Scientist: The starting design is an antibody Fv against an Rrf2 family transcriptional regulator from Rhizobium.

Target: MSVLLDLGIRLLVLAAARAPDKVTIRETAASCAASHAHLAKAANRLVKGGFLCSLRGRRGGLKLALPPEAIDLGAVVQSLLGSQPACHVRDEVLVGWRRVQDEAASAYVRHLAKMTLSDIL

Starting design: VH: EVQLVESGAEVKKPGSSVKVSCKASGGTFSTSGISWVRQAPGQGLEWMGRIVRSRGTARYAQKFQGRVTITADESTSTAYMELSSLRSEDTAVYYCARLRLLGDGQLRMYWGQGTTVTVSS VL: QSALTQPASVSGSLGQSVTISCTGTSSDVGDYMPVSWYQQHPGKAPNLMIYDTNRQSGVSNRFSGSKSGNTASLTISGLQAEDEADYYCSSWDDSGDLVFGGGTKLTVL

Predicted complex (target, then binder):
């Protein structure tokens, strides 16, 4: 289980619960005893993925960019875990293993793509 | 590729109701987040509401509160919009639409082909 | 609630650039939330062109989106005849309602 996945999902759930108010990384880190650095990384990936808006200034923080029912969980997982290249260097021993891993990862994402953030609130 | 297919055009009398269906074809997707948008002849786009959760919770625009009912059947991947107490100003094209975020700031927007509803005496 | 204000029409000549504005009437709309841009040709469903400032896949690089404060802008460079259409901005308000601007008719001269 990826730490970034858990923390990213936590940020999204808290942002949904706090709407229309913002949520901050500091506040989230305090509530779950999580590394500020890991939360910041998860938040950055979610902002780049289009799921969160980062607001500047004294009243800065994070808000959902879309309503929870418009946020597919498959897309969230993809943004938080990223895609690993199957292999940059040809590795004959692991070709079959890499293929099966890619198939499993795709099935996992496709299953979650049938669900939205609303479904876990 | 998934497409949203709406039911056929309807001609209705004032005071009656209309129920438009919106089926996802080419795959199975959650109906969460399916919105209904209408457009009267020569007018702009007007959001009516959307499915919040796949098990029947919907959110409605204030203008339509009390006259519109939005529902879904997840077993058939079909959303429904029913508008009651029809008036001539309800004459419009009715679209269903759904957002799907692809995880790199790209949205895939699925629109139905539109259902023309004509309300005439 | 807050509305998004667009000019009713804009025009430009072939090969020129035009900019369509979309201004929120309150800071809660357009200032915090991403603004999307849709193109609609007659008789067809709207087509998503821009989400926030991101041009969507398959959309010509002649289309660009920007924002400043509570105003989003769609700029179309190198105008072509097929760009003649209606253009809508939209955003989500704090309640989660989808809000559309009134639309802008682009005429290509």
């Amino acid at each position: 289980m990826s730490v970034l996945l858990d923390l990213g999902i936590r940020l999204l759930v808290l942002a949904a619960a706090r709407a229309p108010d913002k949520v901050t990384i500091r506040e989230t880190a305090a509530s779950c005893a999580a590394s500020h650095a890991h939360l910041a990384k998860a938040a950055n990936r979610l902002v780049k993925g289009g799921f969160l808006c980062s607001l500047r200034g004294r009243r800065g923080g994070l808000k959902l960019a879309l309503p929870p029912e418009a946020i597919d969980l498959g897309a969230v997982v993809q943004s938080l875990l990223g895609s690993q290249p199957a292999c940059h260097v040809r590795d004959e021993v692991l070709v079959g293993w890499r293929r099966v891993q890619d198939e499993a990862a795709s099935a996992y994402v496709r299953h979650l793509a049938k669900m939205t953030l609303s479904d876990i609130l | 590729e998934v497409q949203l297919v709406e039911s056929g055009a309807e001609v209705k009398k004032p005071g009656s109701s209309v129920k438009v269906s919106c089926k996802a074809s080419g795959g199975t997707f959650s109906t969460s987040g399916i919105s209904w948008v209408r457009q009267a002849p020569g007018q702009g786009l007007e959001w009516m509401g959307r499915i919040v959760r796949s098990r029947g919770t919907a959110r409605y625009a204030q203008k339509f509160q009390g006259r519109v009912t939005i529902t879904a059947d997840e077993s058939t991947s079909t959303a429904y919009m029913e508008l009651s107490s029809l008036r001539s100003e309800d004459t419009a094209v009715y679209y269903c639409a759904r957002l799907r975020l692809l995880g790199d700031g790209q949205l895939r927007m699925y629109w139905g082909q539109g259902t023309t509803v004509t309300v005439s005496s | 609630q807050s509305a998004l204000t667009q000019p009713a029409s804009v025009s430009g000549s072939l090969g020129q650039s035009v900019t369509i504005s979309c201004t929120g009437t309150s800071s809660d709309v357009g200032d915090y939330m991403p603004v999307s841009w849709y193109q609609q040709h007659p008789g067809k469903a709207p087509n998503l062109m821009i989400y926030d400032t991101n041009r969507q896949s398959g959309v010509s690089n002649r289309f660009s989106g920007s924002k400043s404060g509570n105003t989003a802008s769609l700029t179309i460079s190198g105008l072509q005849a097929e760009d003649e259409a209606d253009y809508y901005c939209s955003s989500w308000d704090d309640s989660g309602d989808l809000v559309f601007g009134g639309g802008t008719k682009l005429t290509v001269l």

Numbering runs sequentially along each chain. How does the antibody sit?

Colleague: VH R50 forms a salt bridge with target E69, while VH R98 and R100 pair with target D72. VH L101 and VL Y51 and W92 gather around target L66. These structures, and every effect on binding we discuss, are computed predictions, not laboratory measurements.

Scientist: What does VL M33L do? The methionine, in CDR-L1, rests against target A65.

Colleague: Predicted affinity is about the same, so the baseline, our best design so far, stays. Leucine grazes target C53 and L64, suggesting that methionine's contact matters little.

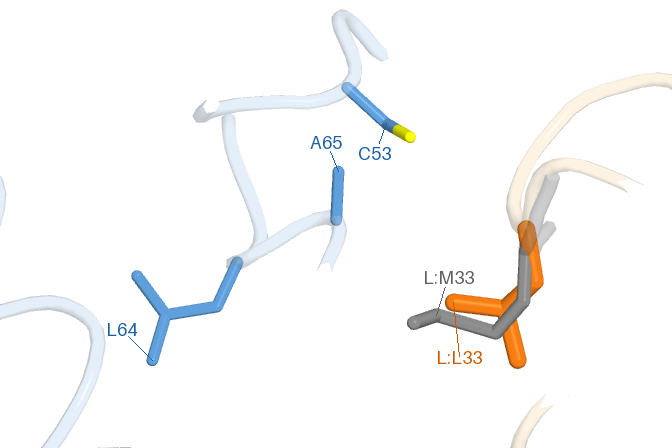
VL M33L near target C53, L64 and A65, with the old side chain gray, the new one orange and target residues blue. Dashes in these pictures mark polar contacts in a single prediction; the text counts only contacts that most of the models share.

Scientist: And VH S30N, where the CDR-H1 serine just brushes target K114?

Colleague: The modelled interaction holds steady, and the edit is dropped. Asparagine hydrogen-bonds to the backbone of target K114, perhaps merely replacing a bond to water.

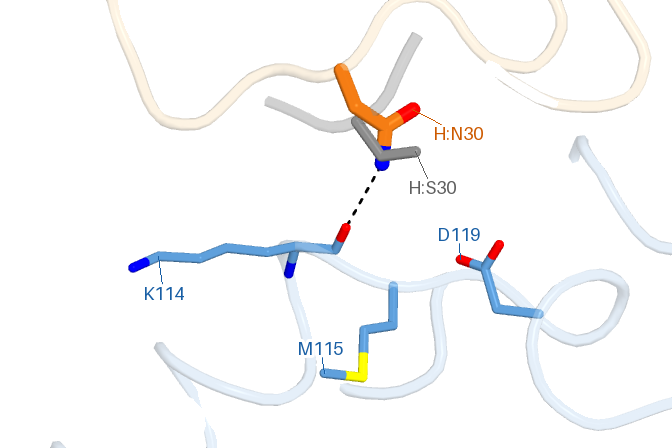
VH S30N beside target K114, M115 and D119.

Scientist: The next candidate is VH G103H/VL W92M. The glycine's backbone hydrogen-bonds to target S79, and the tryptophan lies against target L66 and P67.

Colleague: Predicted affinity decreases, so the baseline stands. The pose is too uncertain to describe new contacts. Histidine might strain CDR-H3, or methionine might cover less surface, but their effects cannot be separated.

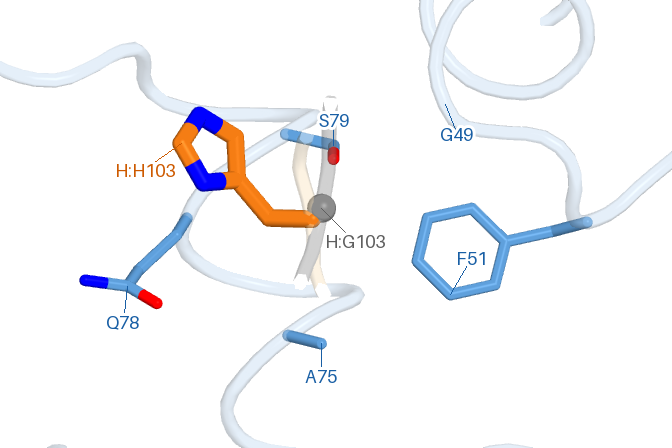
VH G103H with target G49, F51, A75, Q78 and S79.

Scientist: What about VH L99A in CDR-H3? That leucine only skims target A70.

Colleague: Predicted affinity increases, making this the baseline. Alanine skims the same residue, so the contacts don't explain the gain. A smaller side chain may let the loop settle better.

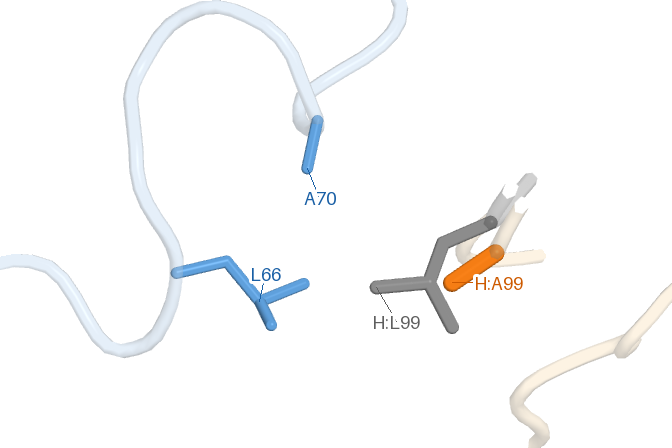
VH L99A near target L66 and A70.

Scientist: Back at the serine brushing target K114, how does VH S30E fare?

Colleague: There is no real change in predicted affinity, and serine stays. Glutamate sits near the similarly charged target D119. VH R98 loses its bridge to target D72, while VH L101 gains a backbone hydrogen bond with target A70. These changes may offset one another.

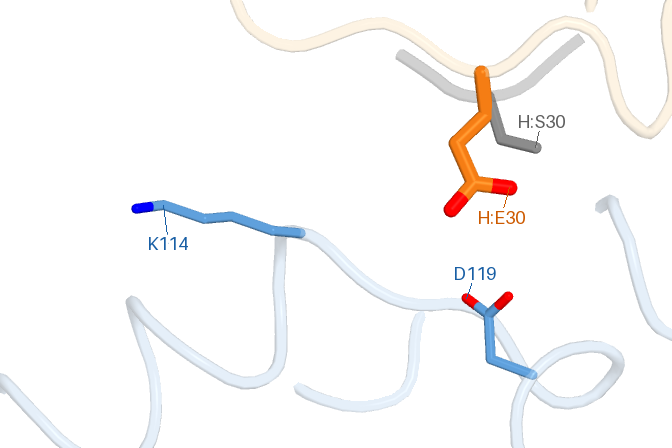
VH S30E near target K114 and D119, with the old binder overlaid on the new pose.

Scientist: And VH S54N? This CDR-H2 serine has no lasting contact with the target.

Colleague: The modelled interaction is about as strong as before, leaving the baseline alone. Asparagine reaches target S118, but that contact apparently adds little.

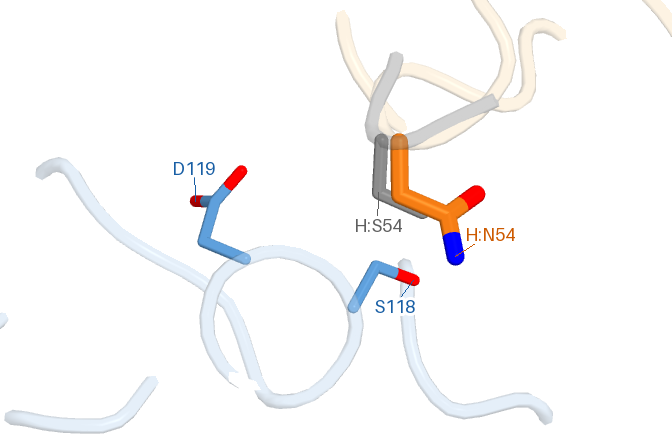
VH S54N beside target S118 and D119.

Scientist: Consider VH S32P/VL P34K. The serine lightly touches target E69 and T116, and the proline sits against target A65.

Colleague: The modelled interaction gets stronger, and both edits carry forward. VH P32 only grazes target E69. VL K34 hydrogen-bonds to the backbone of target V47 and lies along G50, C53 and A65. Lysine's long chain and terminal amine plausibly suit a surface with an available carbonyl, though neither edit is tried alone.

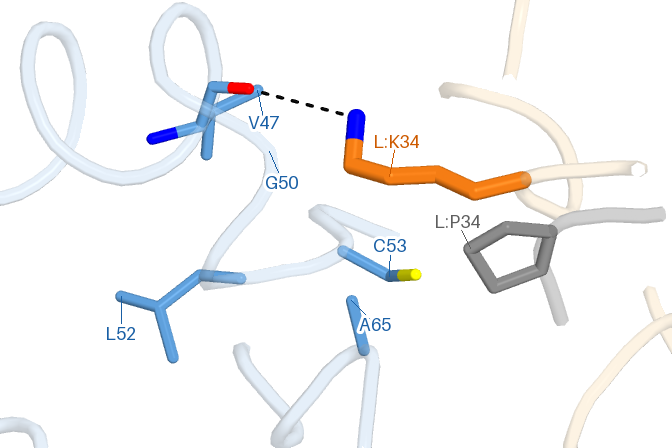
VL P34K among target V47, G50, L52, C53 and A65.

Scientist: What happens with VL G96S? The glycine, in CDR-L3, hardly reaches target P67.

Colleague: Predicted affinity increases, and serine joins the baseline. It fits against target P67, probably filling a small gap. Hydrogen bonds also appear from VH R100 to the backbone of target M115, and between the VL W92 backbone and target K63, so part of the benefit may be indirect.

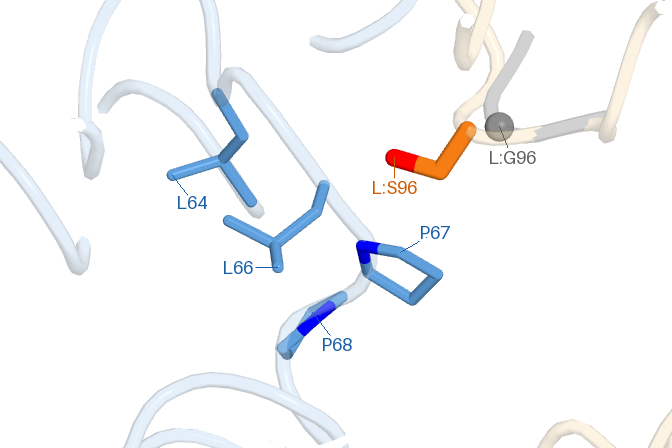
VL G96S with target L64, L66, P67 and P68.

Scientist: And VH R50L? The arginine leans on target P67 and bridges to E69.

Colleague: The modelled interaction gets weaker, so arginine stays. Leucine scarcely touches target E69, and the likely cost is the lost charge pairing.

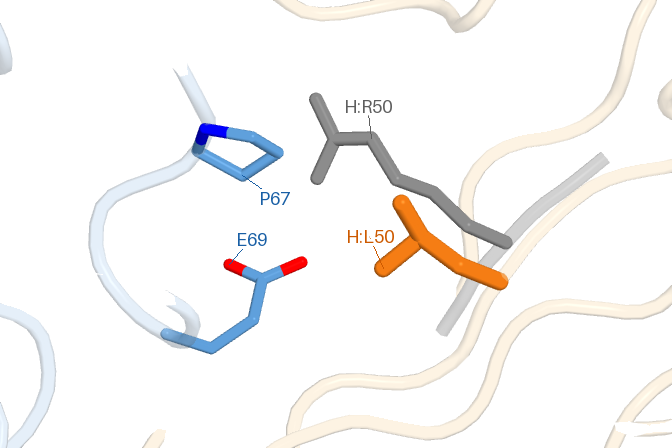
VH R50L near target P67 and E69.

Scientist: Take VH R100Y/VL D28I. The arginine pairs with target D72 and hydrogen-bonds to the backbones of A113 and M115. The aspartate has no stable target contact.

Colleague: Predicted affinity decreases sharply, and neither edit is kept. Tyrosine merely brushes target A70 and D72, and isoleucine finds no steady partner. Losing arginine's charge and multiple hydrogen bond donors is the probable cause, but several VL contacts also disappear, and VL D28I may contribute.

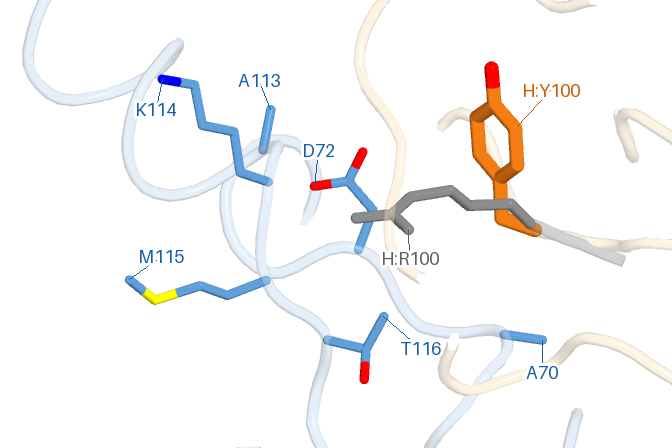
VH R100Y with target A70, D72, A113, K114, M115 and T116.

Scientist: What of VH R50I/L107F? That arginine contacts target P67 and E69, while the leucine grazes target L66.

Colleague: The modelled interaction gets much weaker, so the baseline holds. Neither new residue keeps a target contact, and the pose shifts. VH R59 takes over the bridge to target E69, but VH R100 and L101 lose their hydrogen bonds to the target backbone, which may explain the size of the drop.

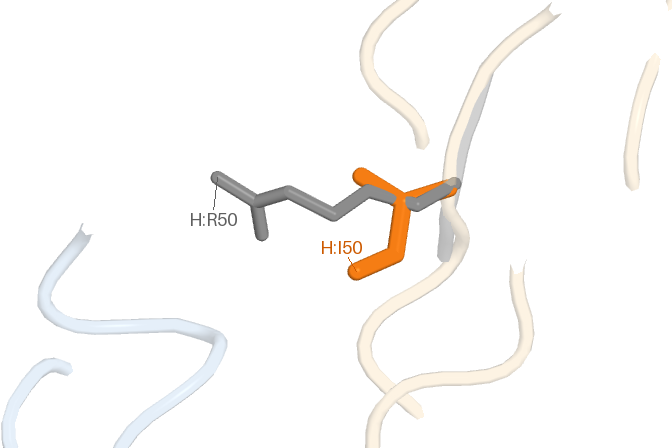
VH R50I, with the old binder overlaid on the new pose and no target residue near enough to draw.

Scientist: And VH R50I alone, replacing the same partner of target P67 and E69?

Colleague: Predicted affinity decreases, though less steeply, and the edit is dropped. Isoleucine rests against target E69 but, like leucine, cannot form a salt bridge. The comparison suggests that VH L107F adds to the harm in the paired candidate.

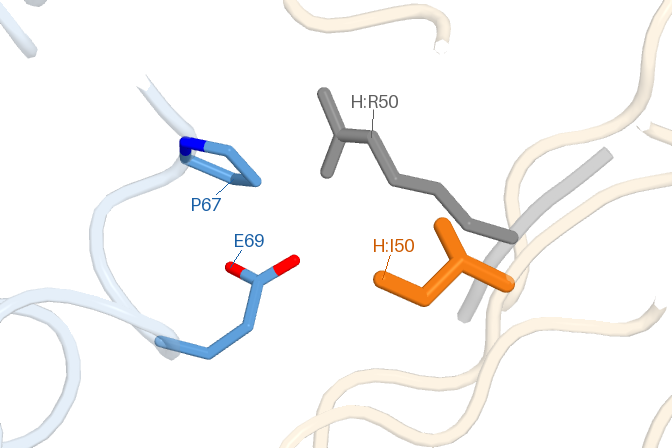
VH R50I beside target P67 and E69.

Scientist: How about VL Y51F? This framework tyrosine sits against target G50 and hydrogen-bonds to its backbone.

Colleague: There is a large decrease in predicted affinity, so tyrosine remains. Phenylalanine contacts target L66 but lacks the hydroxyl for that bond. VL K34, VH R100 and VH L101 each lose a hydrogen bond too, suggesting that the hydroxyl helps position the wider interface.

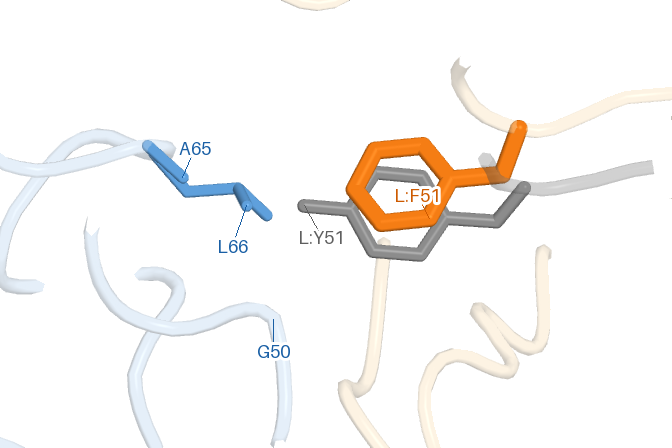
VL Y51F near target G50, A65 and L66.

Scientist: And VH R53H/VL Y32D? The arginine has no consistent target contact, while the tyrosine lies against target K22, L55 and K63.

Colleague: The modelled interaction gets stronger, and both edits enter the baseline. VH H53 hydrogen-bonds to target E69 through both backbone and side chain, and nestles against S118 and L121. VL D32 meets target C53 and S54, forming a backbone-to-backbone hydrogen bond with S54. Shorter side chains may allow a closer fit, but either edit could be responsible.

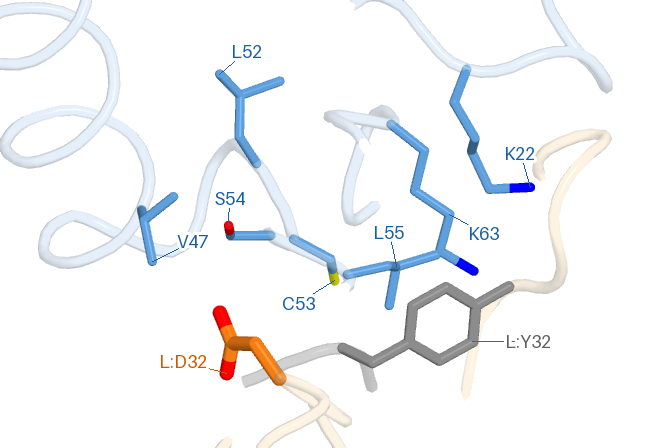
VL Y32D with target K22, V47, L52, C53, S54, L55 and K63.

Scientist: Which design comes out best overall?

Colleague: That candidate, carrying VH S32P/R53H/L99A and VL Y32D/P34K/G96S. Its predicted affinity is far above the starting design's, and its interface is modelled with confidence.

Final design: VH: EVQLVESGAEVKKPGSSVKVSCKASGGTFSTPGISWVRQAPGQGLEWMGRIVHSRGTARYAQKFQGRVTITADESTSTAYMELSSLRSEDTAVYYCARARLLGDGQLRMYWGQGTTVTVSS VL: QSALTQPASVSGSLGQSVTISCTGTSSDVGDDMKVSWYQQHPGKAPNLMIYDTNRQSGVSNRFSGSKSGNTASLTISGLQAEDEADYYCSSWDDSSDLVFGGGTKLTVL

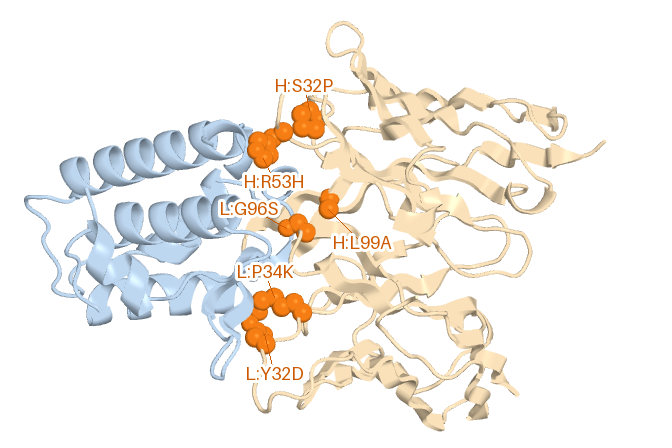
The final complex, with the target pale blue, the binder pale orange and side chains that differ from the start as orange spheres.

Scientist: So what does this target want from a binder?

Colleague: The predictions favor arginines at VH 50 and 100, facing target E69 and D72, and tyrosine at VL 51 to bond with the backbone of target G50. They favor small residues at VH 99 and VL 96, alanine and serine respectively. VH P32 and H53 and VL D32 and K34 are supported only as members of paired edits. Hydrophobic VH L101 and VL W92 cover the patch around target L66, while VL D94 pairs with target K22 and K63.

The models argue against trading those arginines for uncharged side chains or removing that tyrosine's hydroxyl. An extra contact alone, as at VH 30 or 54, need not raise predicted affinity.